# A helical minibinder for a bacterial ubiquitin Mut7-C domain-containing protein

## The starting design and its interface

The starting design is a 91-residue helical minibinder directed at a ubiquitin Mut7-C domain-containing protein from bacteria. All structures and binding effects described here are computed, and none has been measured.

Target sequence: MEAHVQIKLFANLKKFLPETADRYPIAPGISVKDLLIQMQVPLEESKLIFVNGVKSAPEALLRGGERIGVFPPVGGG

Starting design: SLEREKEELRQKIQTARDIINYLRENRAESISPRYLAKLEAALNDAERKVRAAEESPELRQDEAAFMAVKDSILRGLRRAIERNLEALANQ

Predicted structure:
Amino acid sequence: MEAHVQIKLFANLKKFLPETADRYPIAPGISVKDLLIQMQVPLEESKLIFVNGVKSAPEALLRGGERIGVFPPVGGG
Amino acid sequence: SLEREKEELRQKIQTARDIINYLRENRAESISPRYLAKLEAALNDAERKVRAAEESPELRQDEAAFMAVKDSILRGLRRAIERNLEALANQ
Repeated sequence: MEAHVQIKLFANLKKFLPETADRYPIAPGISVKDLLIQMQVPLEESKLIFVNGVKSAPEALLRGGERIGVFPPVGGG
Repeated sequence: SLEREKEELRQKIQTARDIINYLRENRAESISPRYLAKLEAALNDAERKVRAAEESPELRQDEAAFMAVKDSILRGLRRAIERNLEALANQ
């Protein structure tokens, strides 16, 4: 069964954004980390993750319908 | 180069602005207006410091001094963001 999420990547992460970002297909039950690996987004650059506006861990599981935002580090570069 | 360091600073400030805008747009009902105000104040303070650094005659000629100021501004902004997000998680 295929589900979809909305993905926003910010700053230098935008270059990894797929054409289908507004309704990106996923297998239900994958983690945000799994999603980022699938999208080839560097995990070390995925500092701040939001799922439906709530700060979330990379281990958070997705079922479809979520809005995901990923930001790189602000400082300490 | 100094120009690359300035551009990196601007990019990092924009990242912080994007975080704050994202929170406002996506969690307005779940985020206390006080925490959003604190985040906005921290961003405004950082932006003021960036303008002062860019206008400084001393820093225009000294990349190492500019990098130190950049690191200080970004560290302060990062810590303010982290503190306010952590406080929200504990409510």

The binder meets the target with helices 1 and 3. On helix 1, D18, I19, Y22 and L23 cover a hydrophobic patch of target strand residues F10, L48, F50 and F71, while N26 hydrogen-bonds to target R67. Binder K12, T15 and A16 follow the target's tail from P72 to V74, with K12 bonding to the P73 backbone. On helix 3, L74 and L77 flank the same tail, and L85 rests against target L48 and F50.

Each variant is built on the running best and compared with it. All swaps are in the binder.

## Helix 1 and the target's strands and tail

With I19L, predicted affinity increases. The leucine keeps isoleucine's contacts with target L48 and F71 and also reaches F50, while binder T15 picks up target A11 and I81 picks up V74. Branching farther from the backbone may let it cover more of the patch, apparently outweighing the loss of the K12 hydrogen bond and of Y22's contact with target G69. This variant becomes the running best.

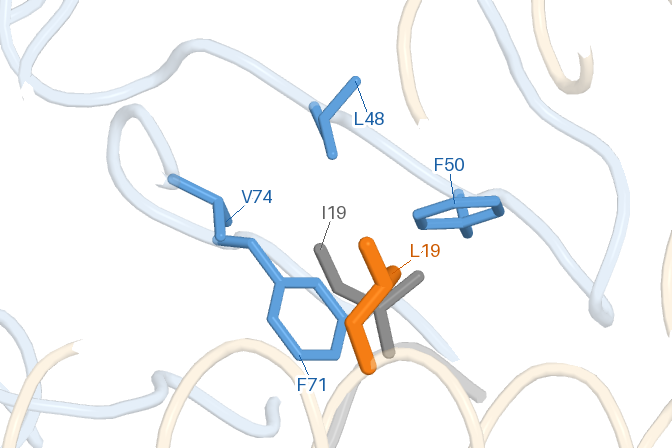
I19L is shown beside target L48, F50, F71 and V74, with the old side chain gray, the new one orange and target residues blue. Only one of the repeated predictions is pictured each time, with dashes for its possible hydrogen bonds; a bond that most other predictions lack is treated as absent in the text.

K12W/N26D is inferior by the score. Where lysine only grazes the target's tail, tryptophan lies along P72, V74, G75 and G76. D26 trades asparagine's hydrogen bond to target R67 for a salt bridge and bonds to the G53 backbone. These apparent gains do not explain the decline, and neither swap is isolated.

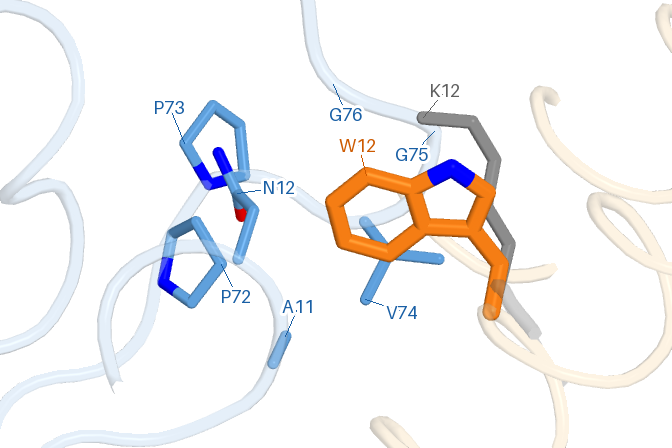
K12W is shown with target P72, P73, V74, G75 and G76.

For R78Q/L88M, computed binding goes up. On helix 3, R78 simply leans on target G75, whereas Q78 also hydrogen-bonds to the backbone of V74 and G75. An amide suits a glycine-rich tail, which offers mostly backbone groups. Binder K12 also regains its bond to target P73. Position 88 has no lasting target contact before or after, so Q78 is the likelier contributor, though untested alone. Both swaps are carried forward.

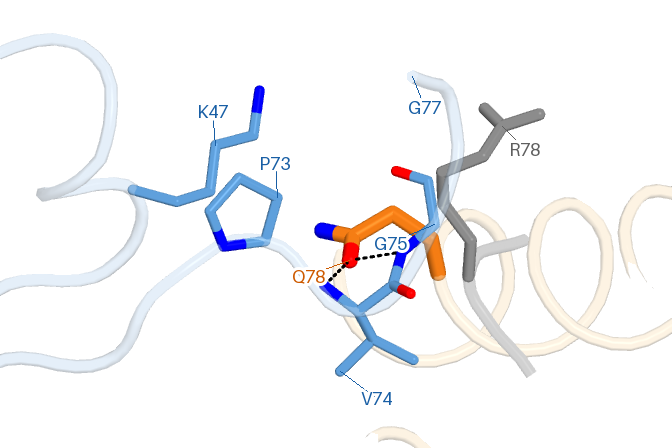
R78Q is shown with target K47, P73, V74 and G75.

Predicted affinity decreases sharply with K12M/A16M/D18F/Q78H, and no reliable complex emerges. The swaps remove the lysine and glutamine that bond to the tail backbone, and add bulk at A16, near target V74, and at D18, beside target F10. Lost hydrogen bonds or crowding could each be responsible.

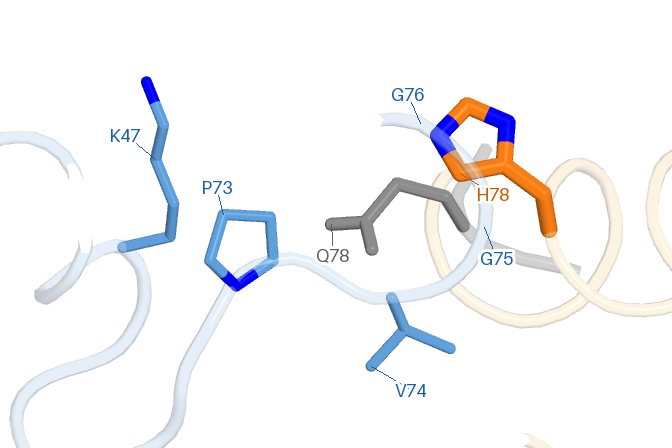
Q78H is shown with target K47, P73, V74, G75 and G76.

## Helix 3 and the hydrophobic patch

L85A makes computed binding go down. Leucine lies against target L48 and F50, but alanine only brushes F50 and K55, and binder L19 also loses L48. In this setting the smaller side chain probably leaves the patch less well covered, despite new contacts from binder Q78 and I81.

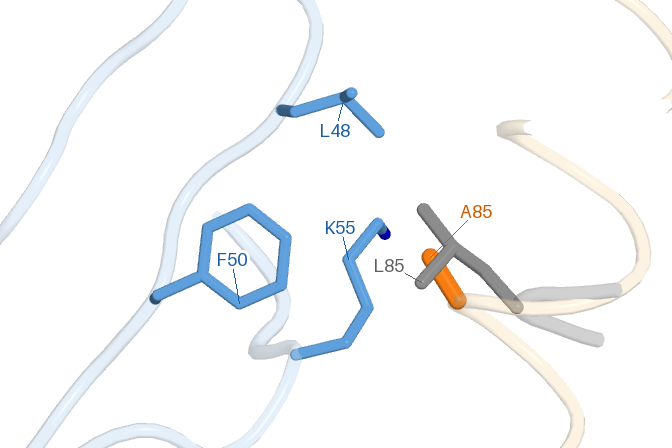
L85A is shown with target L48, F50 and K55.

T15E/L19K/Q78R/L85K is far inferior by the score, and its placement on the target is uncertain. Lysines replace both leucines that cover target L48 and F50, and glutamate replaces a threonine touching target A11, P72 and V74. Burying charges against these nonpolar groups is a plausible cost, and the Q78 amide is gone as well.

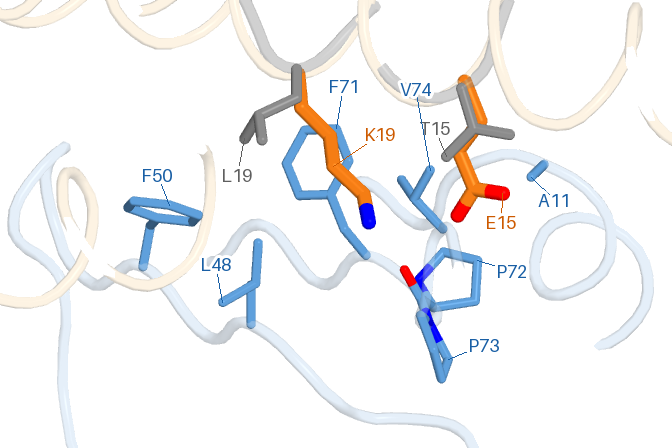
T15E and L19K are shown with target A11, L48, F50, F71, P72 and V74, with the variant laid onto the earlier design's pose.

With I81L/E82Q, predicted affinity decreases steeply. L81 settles against target V74, where isoleucine lightly touches both V74 and L48. The neutral Q82 gives up glutamate's salt bridge with target K47, and binder Q78 loses its hydrogen bonds to the tail. These polar losses could account for the drop, but the two swaps' shares are unknown.

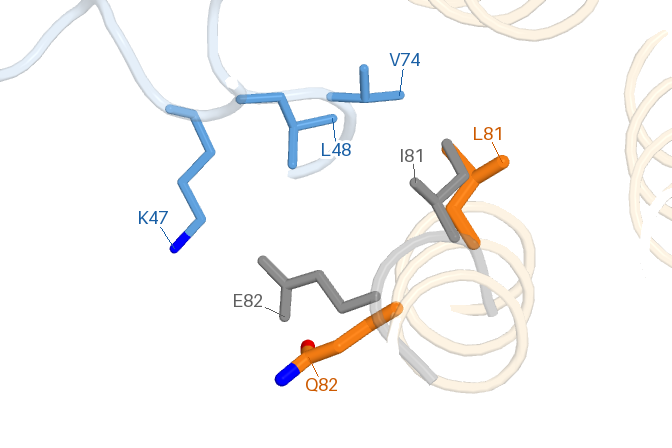
I81L and E82Q are shown with target K47, L48 and V74.

Computed binding goes far down for L19N/L23V/R75A/L85E, which yields no dependable binding geometry. Binder R75 is only marginally in contact with the tail, but the other swapped positions all face target F50. A polar residue at 19, a shorter one at 23 and an acid at 85 probably deprive that ring of much of its nonpolar cover.

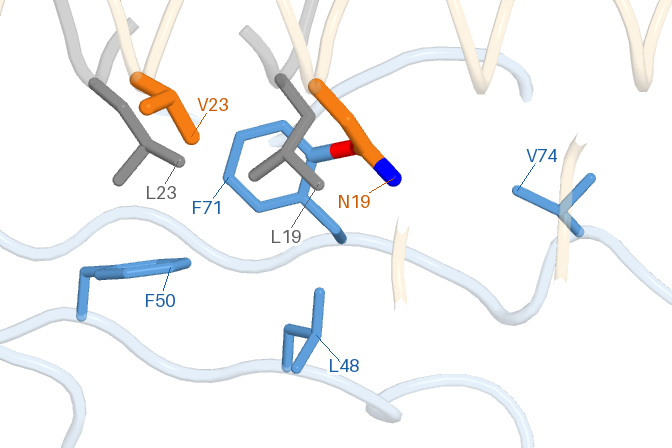
L19N and L23V are shown with target L48, F50, F71 and V74.

L19I/G76D/L85A/E86D is superior by the score. The restored I19 touches target F50 and F71 but not L48, and A85 likewise leaves L48 and sits against F50 and K55. D86 forms a salt bridge with target K55 that the longer glutamate does not make, while binder position 76 stays clear of the target. Binder N26 also gains a backbone hydrogen bond to target R67, and Q78 reaches K47.

L85A alone is unfavorable, and the earlier comparison at position 19 favors leucine, so context evidently matters. One possibility is that a small residue at 85 lets D86 approach K55, although no swap can be credited individually. All four enter the running best.

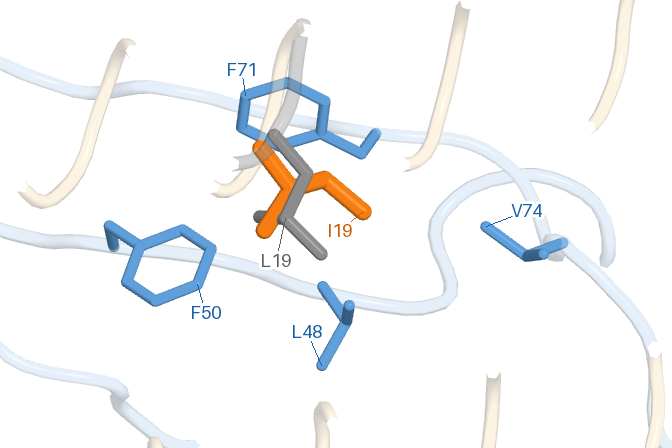
L19I is shown with target L48, F50, F71 and V74.

## The aromatic residues and the K55 edge

I19W/L23F/R75E/A89F brings a large decrease in predicted affinity, with no trustworthy model of the complex. Large rings replace the aliphatic residues against target F50 and F71, and another replaces A89, which skims target V54 and K55. Overcrowding is a reasonable inference, though the charge reversal at binder position 75, near the tail, may also matter.

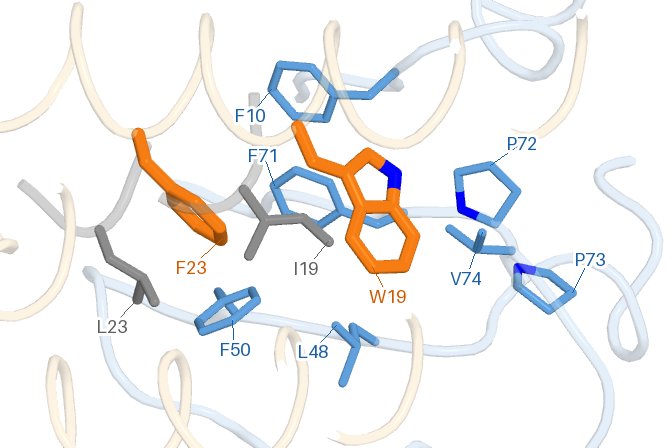
I19W and L23F are shown with target F10, L48, F50 and F71.

Y22F/A85L is much inferior by the score. F22 keeps tyrosine's contacts with target F10, F50, G69 and F71 but has no hydroxyl to bond to the G69 backbone. L85 regains target L48, while neighboring D86 loses its close packing with K55. The missing hydrogen bond may be costly, or leucine may fit poorly beside D86; the pair cannot distinguish these explanations.

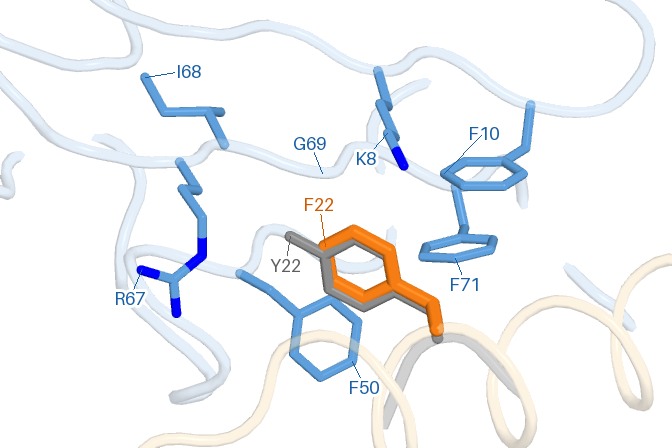
Y22F is shown with target F10, F50, R67, G69 and F71.

Computed binding goes down heavily with Y22V/L23R/E82Q/D86S. Valine retains target F50 and F71 but loses F10 and G69, and R23 brings a charge next to F50. Q82 and S86 abolish the salt bridges to target K47 and K55, and binder N26 no longer bonds to R67. The loss is probably spread over both helices.

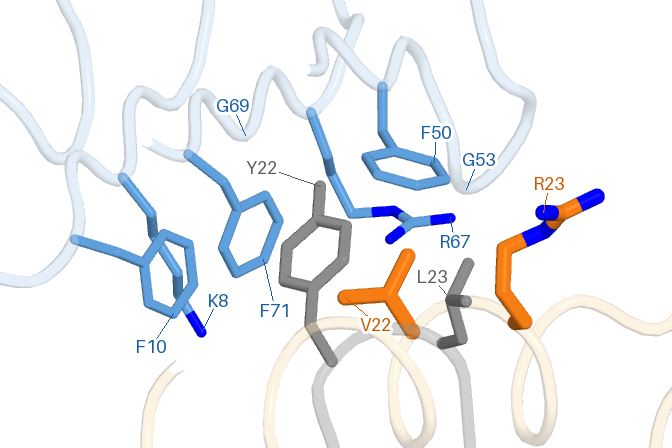
Y22V and L23R are shown with target F10, F50, G69 and F71.

For R75V/I81L/D86Y/A89P, predicted affinity decreases greatly. V75 remains peripheral, and L81 again rests on target V74. Y86 touches target K55 but cannot pair with its charge, and P89 loses alanine's slight contacts and may distort the end of helix 3. On helix 1, D18 loses target F10 and Y22 loses G69, suggesting that the whole binder shifts.

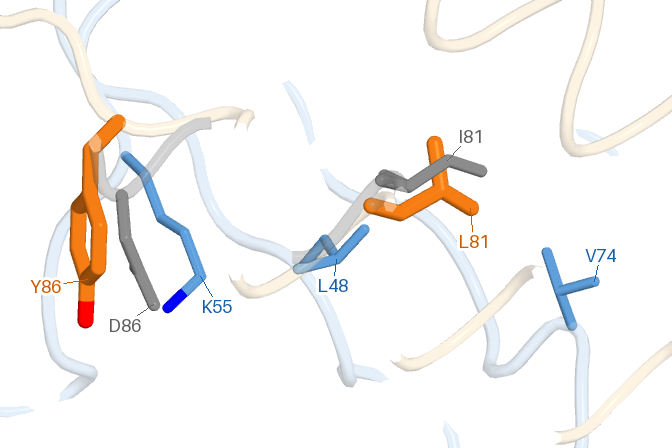
I81L and D86Y are shown with target L48, K55 and V74.

## The target's tail and the F50 surface

R75L leaves computed binding essentially unchanged, and the running best keeps arginine. Both side chains make only glancing contact with target G75 and G76. The position appears tolerant, which suggests, without proving, that the earlier declines involving it stem from the accompanying swaps.

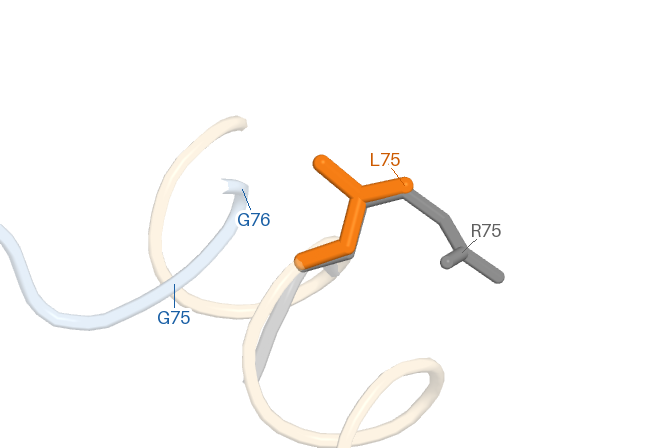
R75L is shown with target G75 and G76.

A16K/A85R is inferior by the score, by a wide margin, and cannot be placed on the target with confidence. The original alanines fit against target V74 and against F50 and K55, respectively. Long cationic side chains probably suit these nonpolar contacts poorly, and R85 could also repel K55.

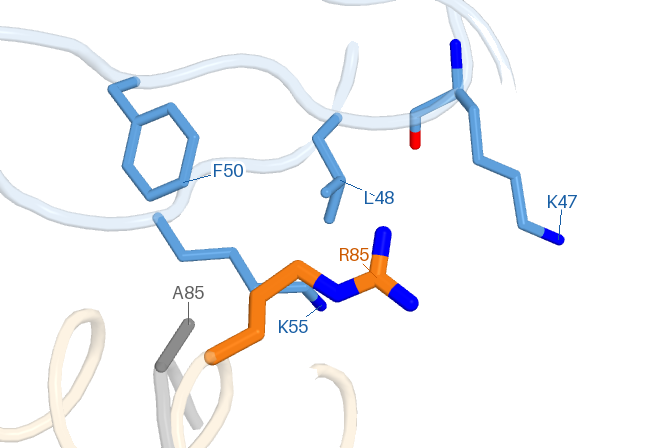
A85R is shown with target K47, L48, F50 and K55, with the variant laid onto the earlier design's pose.

With D18N/I19A/L39K/Q78R, computed binding goes far down and the arrangement of the complex is unresolved. N18 removes a charge beside target F10, A19 withdraws bulk from F50 and F71, and R78 replaces the amide bonded to the tail with a positive charge near target K47. Binder L39, on helix 2, has no persistent target contact, so any effect there would probably act through the binder's fold.

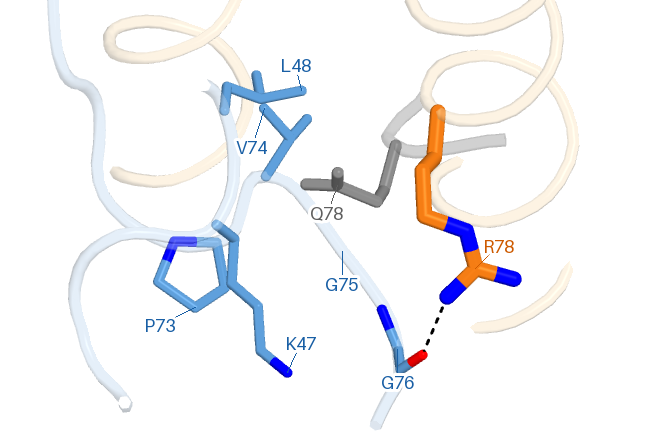
Q78R is shown with target K47, P73, V74, G75 and G76.

Predicted affinity decreases with K12Y. Tyrosine lies against target V74 and G75 but lacks lysine's hydrogen bond to the P73 backbone. Binder T15 and L77 also lose V74, and Q78 loses its bond to G75. A ring here may disturb how the tail sits between the helices, a reading consistent with the earlier tryptophan variant.

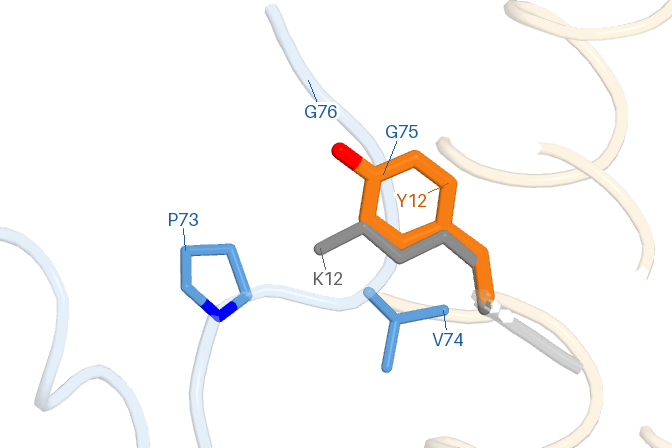
K12Y is shown with target P73, V74, G75 and G76.

L23R is inferior by the score. Arginine still touches target F50, as leucine does, but binder N26 loses its backbone bond to target R67 and Q78 loses K47. A charged group probably suits this aromatic surface less well. The decline is smaller than with Y22V/L23R/E82Q/D86S, implying that the other swaps there add to the damage.

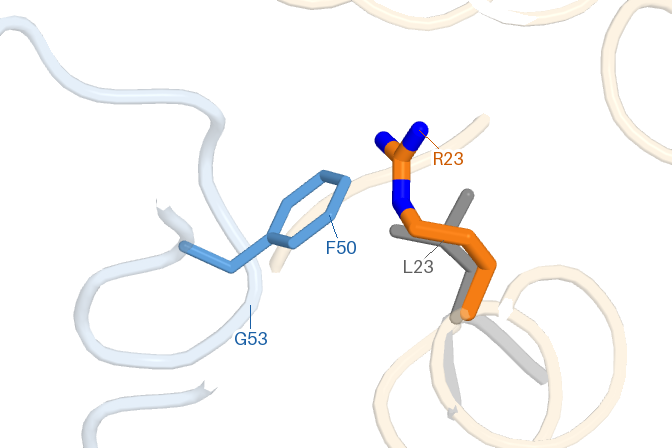
L23R is shown with target F50 and G53.

## The final design

The best design overall is the L19I/G76D/L85A/E86D variant. It differs from the start by G76D/R78Q/L85A/E86D/L88M, with position 19 back at isoleucine. It is far superior to the start by the score, and its interface is predicted with confidence.

Final design: SLEREKEELRQKIQTARDIINYLRENRAESISPRYLAKLEAALNDAERKVRAAEESPELRQDEAAFMAVKDSILRDLQRAIERNADAMANQ

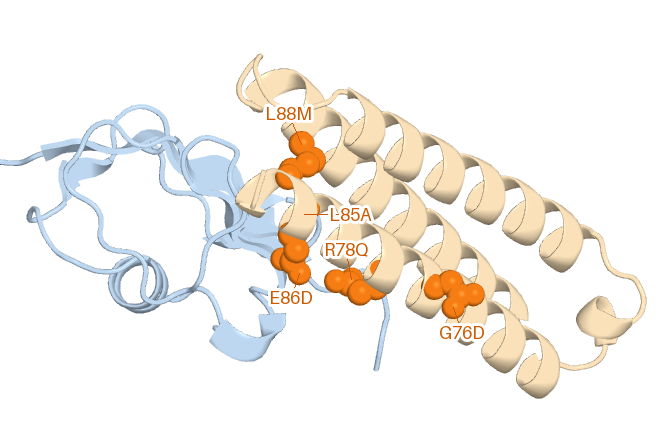
The final complex is shown with the target pale blue, the binder pale orange and the side chains that differ from the start as orange spheres.

## What the target wants from a binder

The predictions favor medium aliphatic side chains over target F50 and F71: isoleucine or leucine at binder position 19, and leucine at 23. Tyrosine at 22 spans the aromatic patch and bonds to the target G69 backbone, with N26 nearby engaging R67. Position 85 favors a nonpolar residue whose size depends on context, with leucine preferred in the earlier setting and alanine present alongside D86 in the best design.

Along the target's tail, the predictions favor K12 and Q78 as backbone hydrogen-bond partners, with T15, A16, L74 and L77 around target V74. Acidic E82 and D86 complement target K47 and K55, although the evidence for these and for Y22 and Q78 comes from combined swaps. Position 75 tolerates leucine as well as arginine.

The predictions disfavor aromatic rings at 12, charged residues on the hydrophobic patch, and combinations that greatly enlarge or shrink position 19 or remove the acids facing the target's lysines. Added contact alone does not ensure higher predicted affinity, particularly when existing hydrogen bonds or salt bridges are lost.